Biochemist: What surface of the target does this binder cover?

Structural biologist: The target is a thioredoxin-dependent peroxiredoxin. The helical, 90-residue minibinder covers the start of a cysteine-bearing helix, nearby loops and an adjoining strand region. All structures and binding effects here are computed, not measured, and may be mistaken.

Biochemist: The target sequence is: MFKINSKAPLFKLNSTDGEIYSLKDSLGKYVVLYFYPKDDTPGCTIETNDFNKLLPKFKKLNCEIFGISKDDLKSHHKFKEKFKIKFDLLSDVELNILKKYKVWAKKKFMGREFMGIVRTTFLIDPNGKIVKIWDNVKVKDHAKEVFDTLKNSIN

The starting binder is: NEEEEEKGLTKLEKKFVKKLRKLFKKVKKLFKKIEKLKKNKKARKIIKEVKIVIKAEENLDVHDMVAVDEAMEFLKERIKEYKKVIKEIQ

Co-folded model of the target and the binder:
Amino acid sequence: MFKINSKAPLFKLNSTDGEIYSLKDSLGKYVVLYFYPKDDTPGCTIETNDFNKLLPKFKKLNCEIFGISKDDLKSHHKFKEKFKIKFDLLSDVELNILKKYKVWAKKKFMGREFMGIVRTTFLIDPNGKIVKIWDNVKVKDHAKEVFDTLKNSIN
Amino acid sequence: NEEEEEKGLTKLEKKFVKKLRKLFKKVKKLFKKIEKLKKNKKARKIIKEVKIVIKAEENLDVHDMVAVDEAMEFLKERIKEYKKVIKEIQ
């Protein structure tokens, strides 16, 4: 488990904006990184829509939002287009950043075990330090809770 | 009943739940086919699994979109496997 106020692991990932996103590029801003299992699935769609609805409020507080999964950019573009998502999605096909953030883990469903992404959100401050971690996210009210935490971190 | 179960869901959530129910219906349809092939060892393994899956539908909380998500992904993968096994035996 990551320590609060430790440096978030640095990374570079392909982004739906056509560039390579580097976490270093967000220094001076808050960043929400939310890790989700798969594009265009029920939980991931609700979570992404909830963040998208709140995006203007996050931007007003100098905070960026990025969603990260193992889906490729083609999948991300389709997902972003289908639900008119206005923030960018980052593609970790090789699983390197998912493993670096310790969100690639053993899961169990209906008696079967498999490796997958544990739904996890990191709030990172303008100095690149972790402010808060939500693991095993249940989606309902999550984006609002993240926003409320951001507000409290600034005040 | 479906109407009572869906109380409080948004329109988008109801759409996902309807898709989930279609996947369970497809599993039940494939179950009827594979029961006729129960002399085959692979078919018997699938019959055992599908009985668990059908029972799990009764206990699935459709207000938990994470649970709905996981069930849909599980069922999509298992349906592919069930169709493959039925084709191999026939």

Is the binder mutant V50T+V66T+D69E likely to gain or lose affinity?

Structural biologist: Binder Val50 has no stable partner, Val66 touches target Lys138 and Val139, and Asp69 hydrogen-bonds to target Thr41 and the Gly43 backbone while pairing with Arg119. A gain is predicted, making this the reference, the design later swaps build on. Glu69 keeps those bonds and adds the target's Cys44 backbone; its longer reach may suit the exposed amides at the helix start. Thr66 retains only Val139, while binder Asp64 pairs with Lys138. No swap earns sole credit.

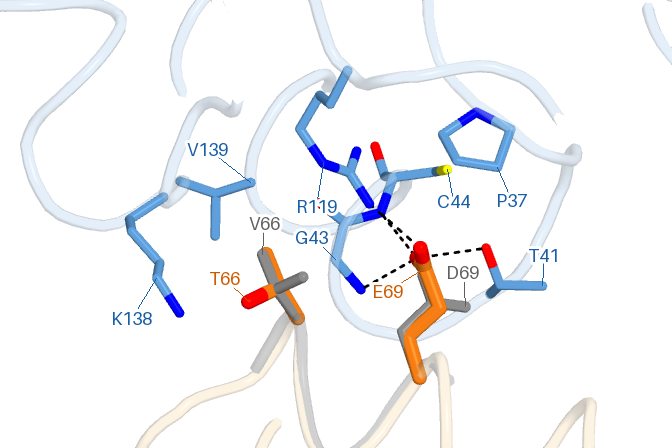
D69E and V66T near target Cys44, Arg119 and Val139, with old side chains gray, new ones orange and target residues blue. The close-ups each come from a single predicted structure, whose polar contacts are dashed; the text follows the consensus of the predictions, so the two can differ.

Biochemist: Up, down or flat: predicted binding after T66M+V68N+F74Y?

Structural biologist: Thr66 meets target Val139, Val68 meets Pro42, and Phe74 lies against Phe109, Met110 and Arg112. Sharply down. The binder docks differently: Met66 moves to target Pro37, Phe114 and Gly116, Asn68 loses contact, and Tyr74 lands around Pro42. Disturbing several nonpolar contacts together may be responsible.

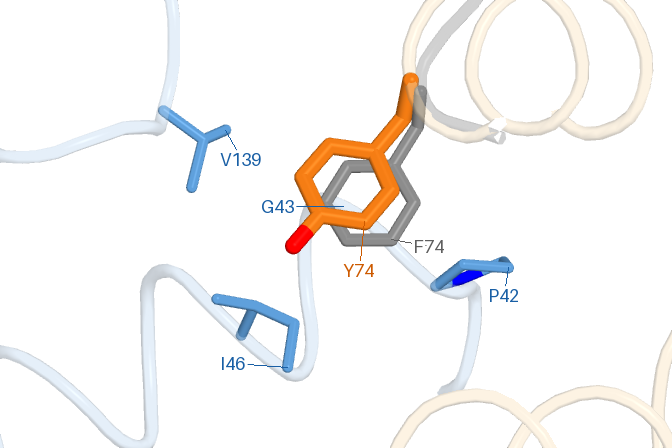
F74Y near target Pro42, Ile46 and Val139, with the old binder overlaid on the new pose.

Biochemist: Is modelled binding diminished in D64W+A71W+R78W?

Structural biologist: Asp64 pairs with target Lys138, Ala71 touches Phe109, and Arg78 sits against the similarly charged Arg112. Yes, the predicted drop is large. All three tryptophans find contacts, but the Lys138 salt bridge disappears, as does binder Glu49's with Arg112. Added bulk apparently cannot replace those pairs.

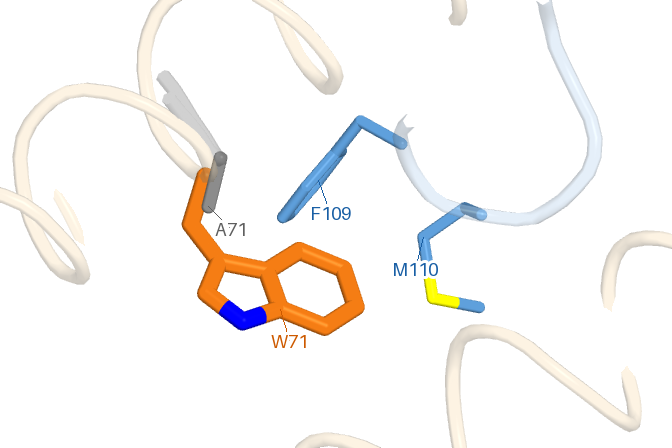
A71W beside target Phe109 and Met110.

Biochemist: Would you expect M65Y to gain or lose affinity?

Structural biologist: Met65 rests on target Pro42 and Ile46. I'd expect a heavy loss. In a different pose, Tyr65 contacts target Phe109, Arg112 and Phe114 and hydrogen-bonds to the Phe109 backbone. A rigid ring probably fits the original spot less well than flexible methionine.

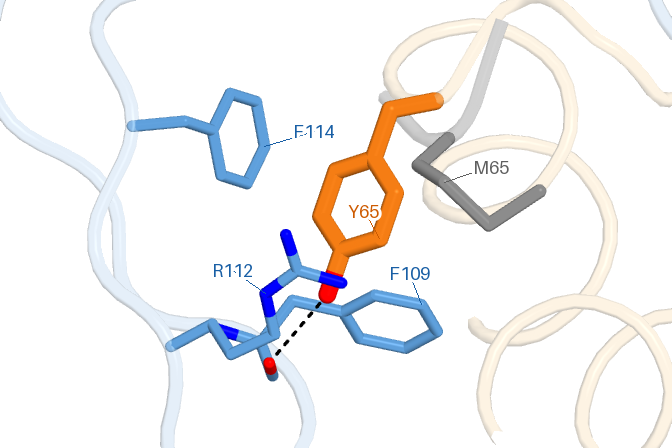
M65Y near target Phe109, Arg112 and Phe114, with the old binder overlaid on the new pose.

Biochemist: Which way does predicted binding go with E69F+E73Q+R78E?

Structural biologist: Glu69 bonds to the target's helix start and Arg119, Glu73 pairs with Lys38, and Arg78 borders Arg112. Down. The binder repositions, with Phe69 and Gln73 on target Phe109 and Glu78 unpaired. Losing the carboxylate network plausibly contributes.

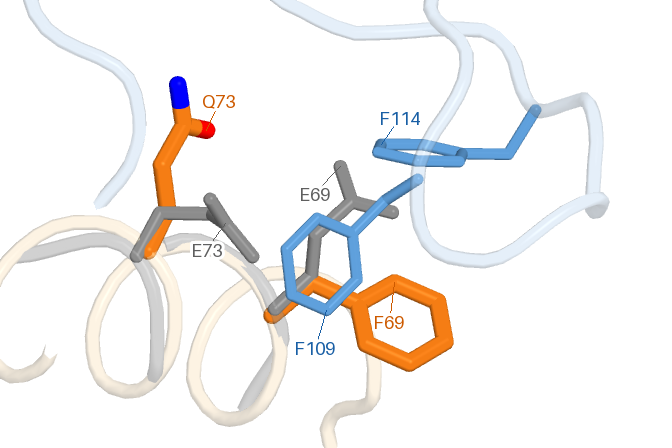
E69F and E73Q near target Phe109 and Phe114, with the old binder overlaid on the new pose.

Biochemist: Does V53I diminish computed binding?

Structural biologist: Val53 only grazes target Met110. No, computed binding is enhanced, and this becomes the reference. Ile53 settles against Met110, its extra carbon probably closing a small hydrophobic gap.

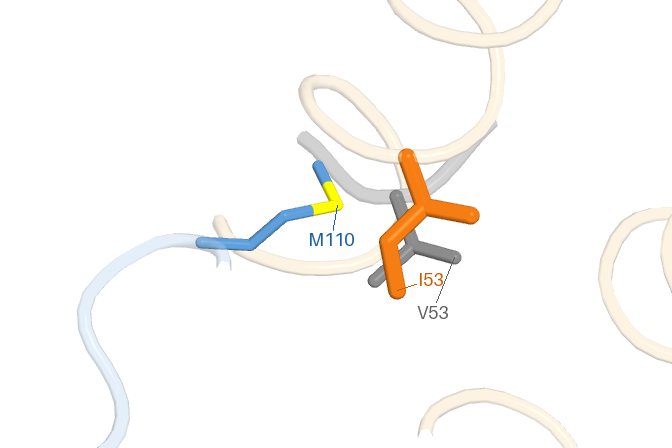
V53I beside target Met110.

Biochemist: Is a gain or loss of affinity expected for L12F+E73D+F74L?

Structural biologist: Leu12 touches target Phe83, Glu73 meets Lys38 and Thr41, and Phe74 covers the Phe109 patch. A loss is expected. The pose changes, putting Phe12 on target Met110 and Arg112 and Leu74 around Pro42, with Asp73 unengaged. The shortened side chains may no longer reach their former partners.

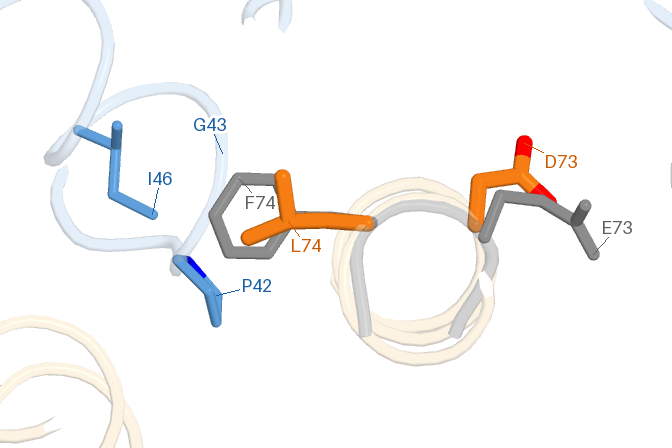
F74L and E73D with target Pro42, Gly43 and Ile46, the old binder overlaid on the new pose.

Biochemist: And predicted binding after I52E: up, down or flat?

Structural biologist: Ile52 makes no lasting contact. Flat, so the reference stands. Glu52 merely brushes target Met110, presumably too lightly to matter.

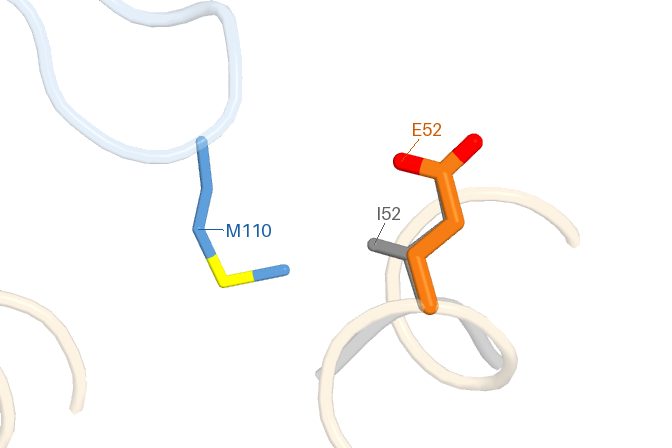
I52E near target Met110.

Biochemist: Is binding predicted to weaken with K84E?

Structural biologist: Lys84 lies outside the interface. No, predicted binding is about level, and the reference stays. Glu84 also finds no partner, which probably explains the tolerated charge reversal.

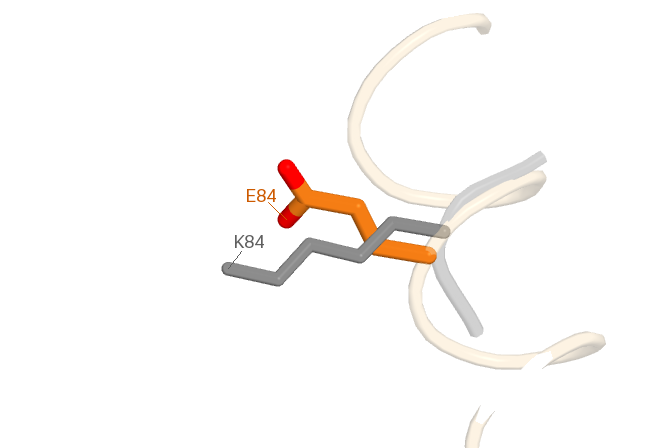
K84E, with no target residue near enough to draw.

Biochemist: How do you assess the likely affinity of I52L+E69T+A71N?

Structural biologist: Ile52 is unengaged, Glu69 holds its polar network, and Ala71 skims target Phe109. Predicted affinity falls. The binder sits differently, with Leu52 around target Ile46, Thr69 on Phe109 and Phe114, and Asn71 bonded to the Gly43 backbone. Short, neutral threonine probably cannot stand in for glutamate.

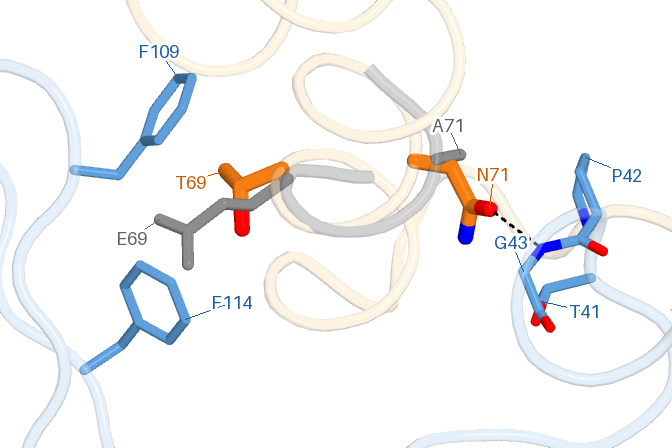
E69T and A71N near target Pro42, Gly43 and Phe109, with the old binder overlaid on the new pose.

Biochemist: Does modelled binding rise, fall or hold with A71W+E73W+F74Y?

Structural biologist: Ala71 and Phe74 face target Phe109, while Glu73 pairs with Lys38. It falls in the model. Trp71 and Tyr74 cover Phe109 and Met110, and Trp73 reaches target Phe114. The Lys38 bridge is gone, and binder Ala56 leaves Met110, perhaps through crowding.

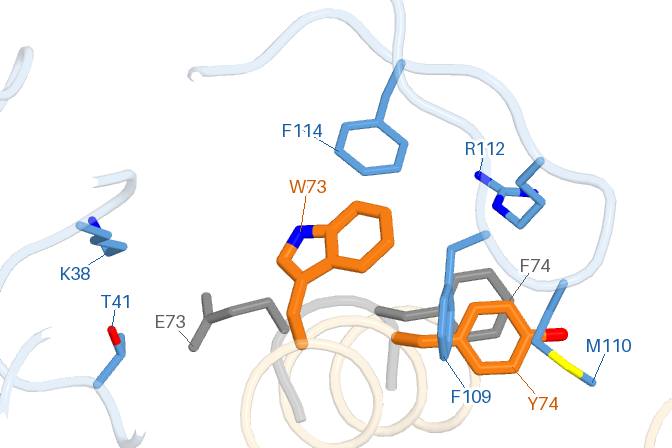
F74Y and E73W with target Lys38, Phe109, Met110 and Phe114.

Biochemist: Is predicted binding diminished in N40E+N59K+T66V?

Structural biologist: Neither asparagine engages the target, and Thr66 touches its Val139. No, the prediction is about the same, so the reference remains. Glu40 and Lys59 stay unengaged, and Val66 adds target Lys138. That may offset two lost bridges, from binder Asp64 to Lys138 and binder Glu81 to target Arg112.

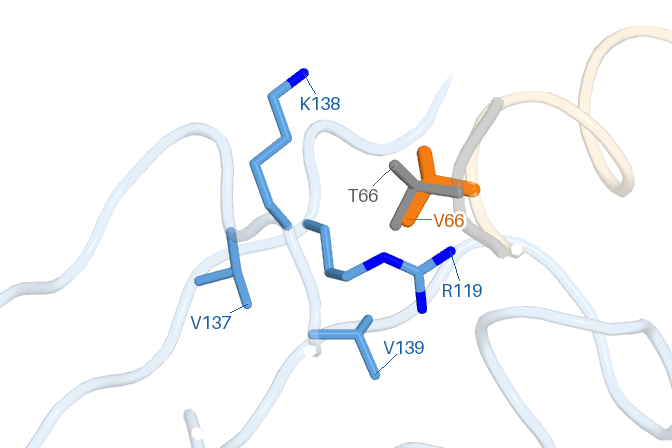
T66V beside target Lys138 and Val139.

Biochemist: Is I52E+A56M+K84E expected to gain or lose affinity?

Structural biologist: Of these, only Ala56 has a steady partner, target Met110. A gain is expected, and this becomes the reference. Met56 spans target Phe109 and Met110, Glu52 grazes Met110, and Glu84 stays clear, though binder Asp64 loses its bridge. Since the other two swaps were each neutral alone, methionine's hydrophobic reach is the likeliest cause.

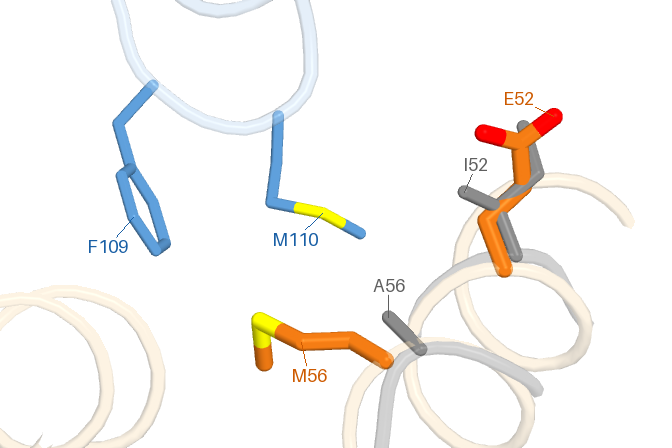
A56M and I52E near target Phe109 and Met110.

Biochemist: Up, down or flat for computed binding after F16D?

Structural biologist: Phe16 lies across target Thr41, Pro42 and Thr45. Down. Asp16 keeps only Pro42, although binder Glu13 now leans on target Ile46. A small charged group probably covers this surface poorly.

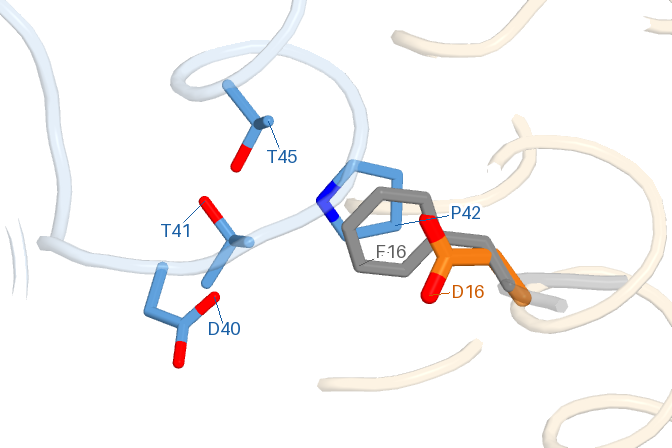
F16D beside target Thr41, Pro42 and Thr45.

Biochemist: Does E13S+F16W+E81S reduce predicted binding?

Structural biologist: Glu13 brushes target Ile46, Phe16 covers the Pro42 patch, and Glu81 pairs with Arg112. Yes, a steep reduction is predicted. Ser13 still brushes Ile46 and Trp16 extends onto it, but Ser81 has no partner. The lost bridge or tryptophan's bulk could be responsible.

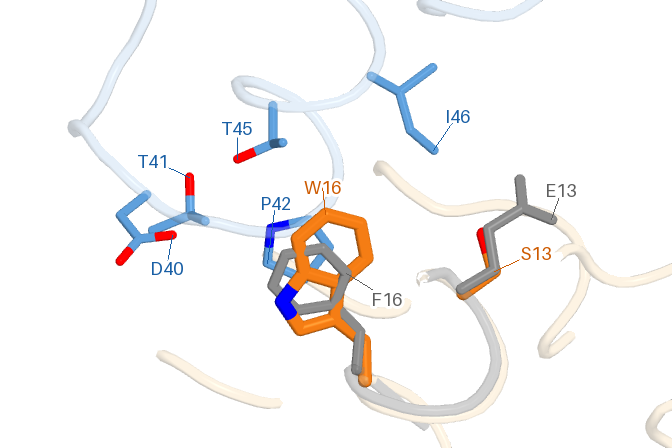
F16W and E13S near target Pro42, Thr45 and Ile46.

Biochemist: What change in affinity is expected from E13F+E70I+A71E?

Structural biologist: Glu13 skims target Ile46, Glu70 rests on Phe109, and Ala71 just reaches that ring. A large loss is expected. The pose shifts: Phe13 grazes target Pro42, Ile70 meets Phe109 and Phe114, and Glu71 pairs with Arg112. Despite other new contacts, binder Glu49 loses Arg112, Met56 loses Phe109 and Val68 loses Pro42. The new charge may pull the binder out of register.

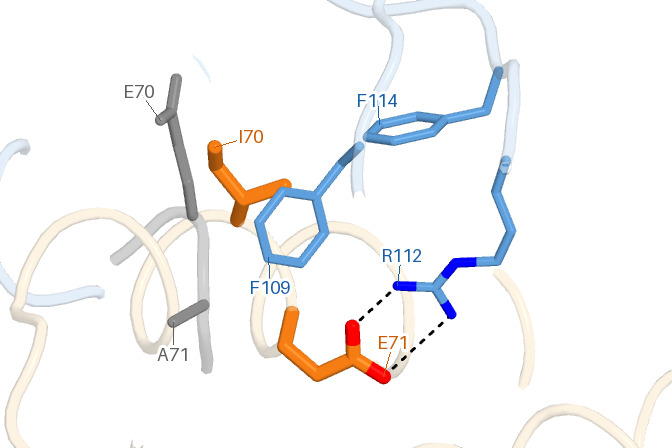
E70I and A71E near target Phe109, Arg112 and Phe114.

Biochemist: Where does predicted binding go after T66Q+E70L+A71L?

Structural biologist: Thr66 touches target Val139, while Glu70 and Ala71 face Phe109. Down. Yet Gln66 hydrogen-bonds to the backbone of target Val137 and Val139, and both leucines contact Phe109. The contacts don't explain this result.

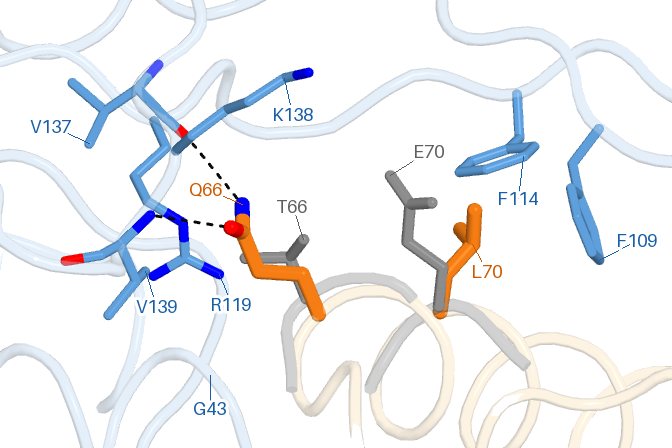
T66Q and E70L near target Phe109, Val137 and Val139.

Biochemist: Which design comes out best overall?

Structural biologist: The one carrying V50T+I52E+V53I+A56M+V66T+D69E+K84E. It is predicted to bind far better than the start, with a confidently modelled interface.

Its sequence is: NEEEEEKGLTKLEKKFVKKLRKLFKKVKKLFKKIEKLKKNKKARKIIKETKEIIKMEENLDVHDMTAVEEAMEFLKERIKEYKEVIKEIQ

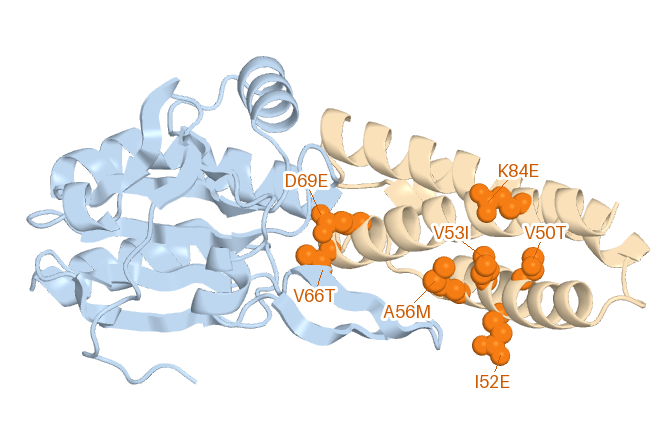
The final complex, with the target pale blue, the binder pale orange and side chains changed from the start as orange spheres.

Biochemist: So what does this target want from a binder?

Structural biologist: The predictions favor a glutamate at binder position 69, reaching target Thr41, Arg119 and the Gly43 and Cys44 backbone, between two hydrophobic patches. Around target Pro42, they favor the binder's aromatic Phe16, flexible Met65, and nonpolar Val68 and Met72. On the target's Phe109 and Met110 patch, they favor binder Ile53, Met56 and Phe74. Binder acids complete the interface: Glu73 for target Lys38, and Glu49 and Glu81 for target Arg112.

They disfavor aspartate at binder position 16 and tyrosine at 65. Every mutant that replaced Glu69, Glu73 or Phe74, or enlarged Ala71, also fared worse, though always with several swaps together. Modest aliphatic extensions toward target Met110 look more promising than adding large rings or trading salt bridges for bulk.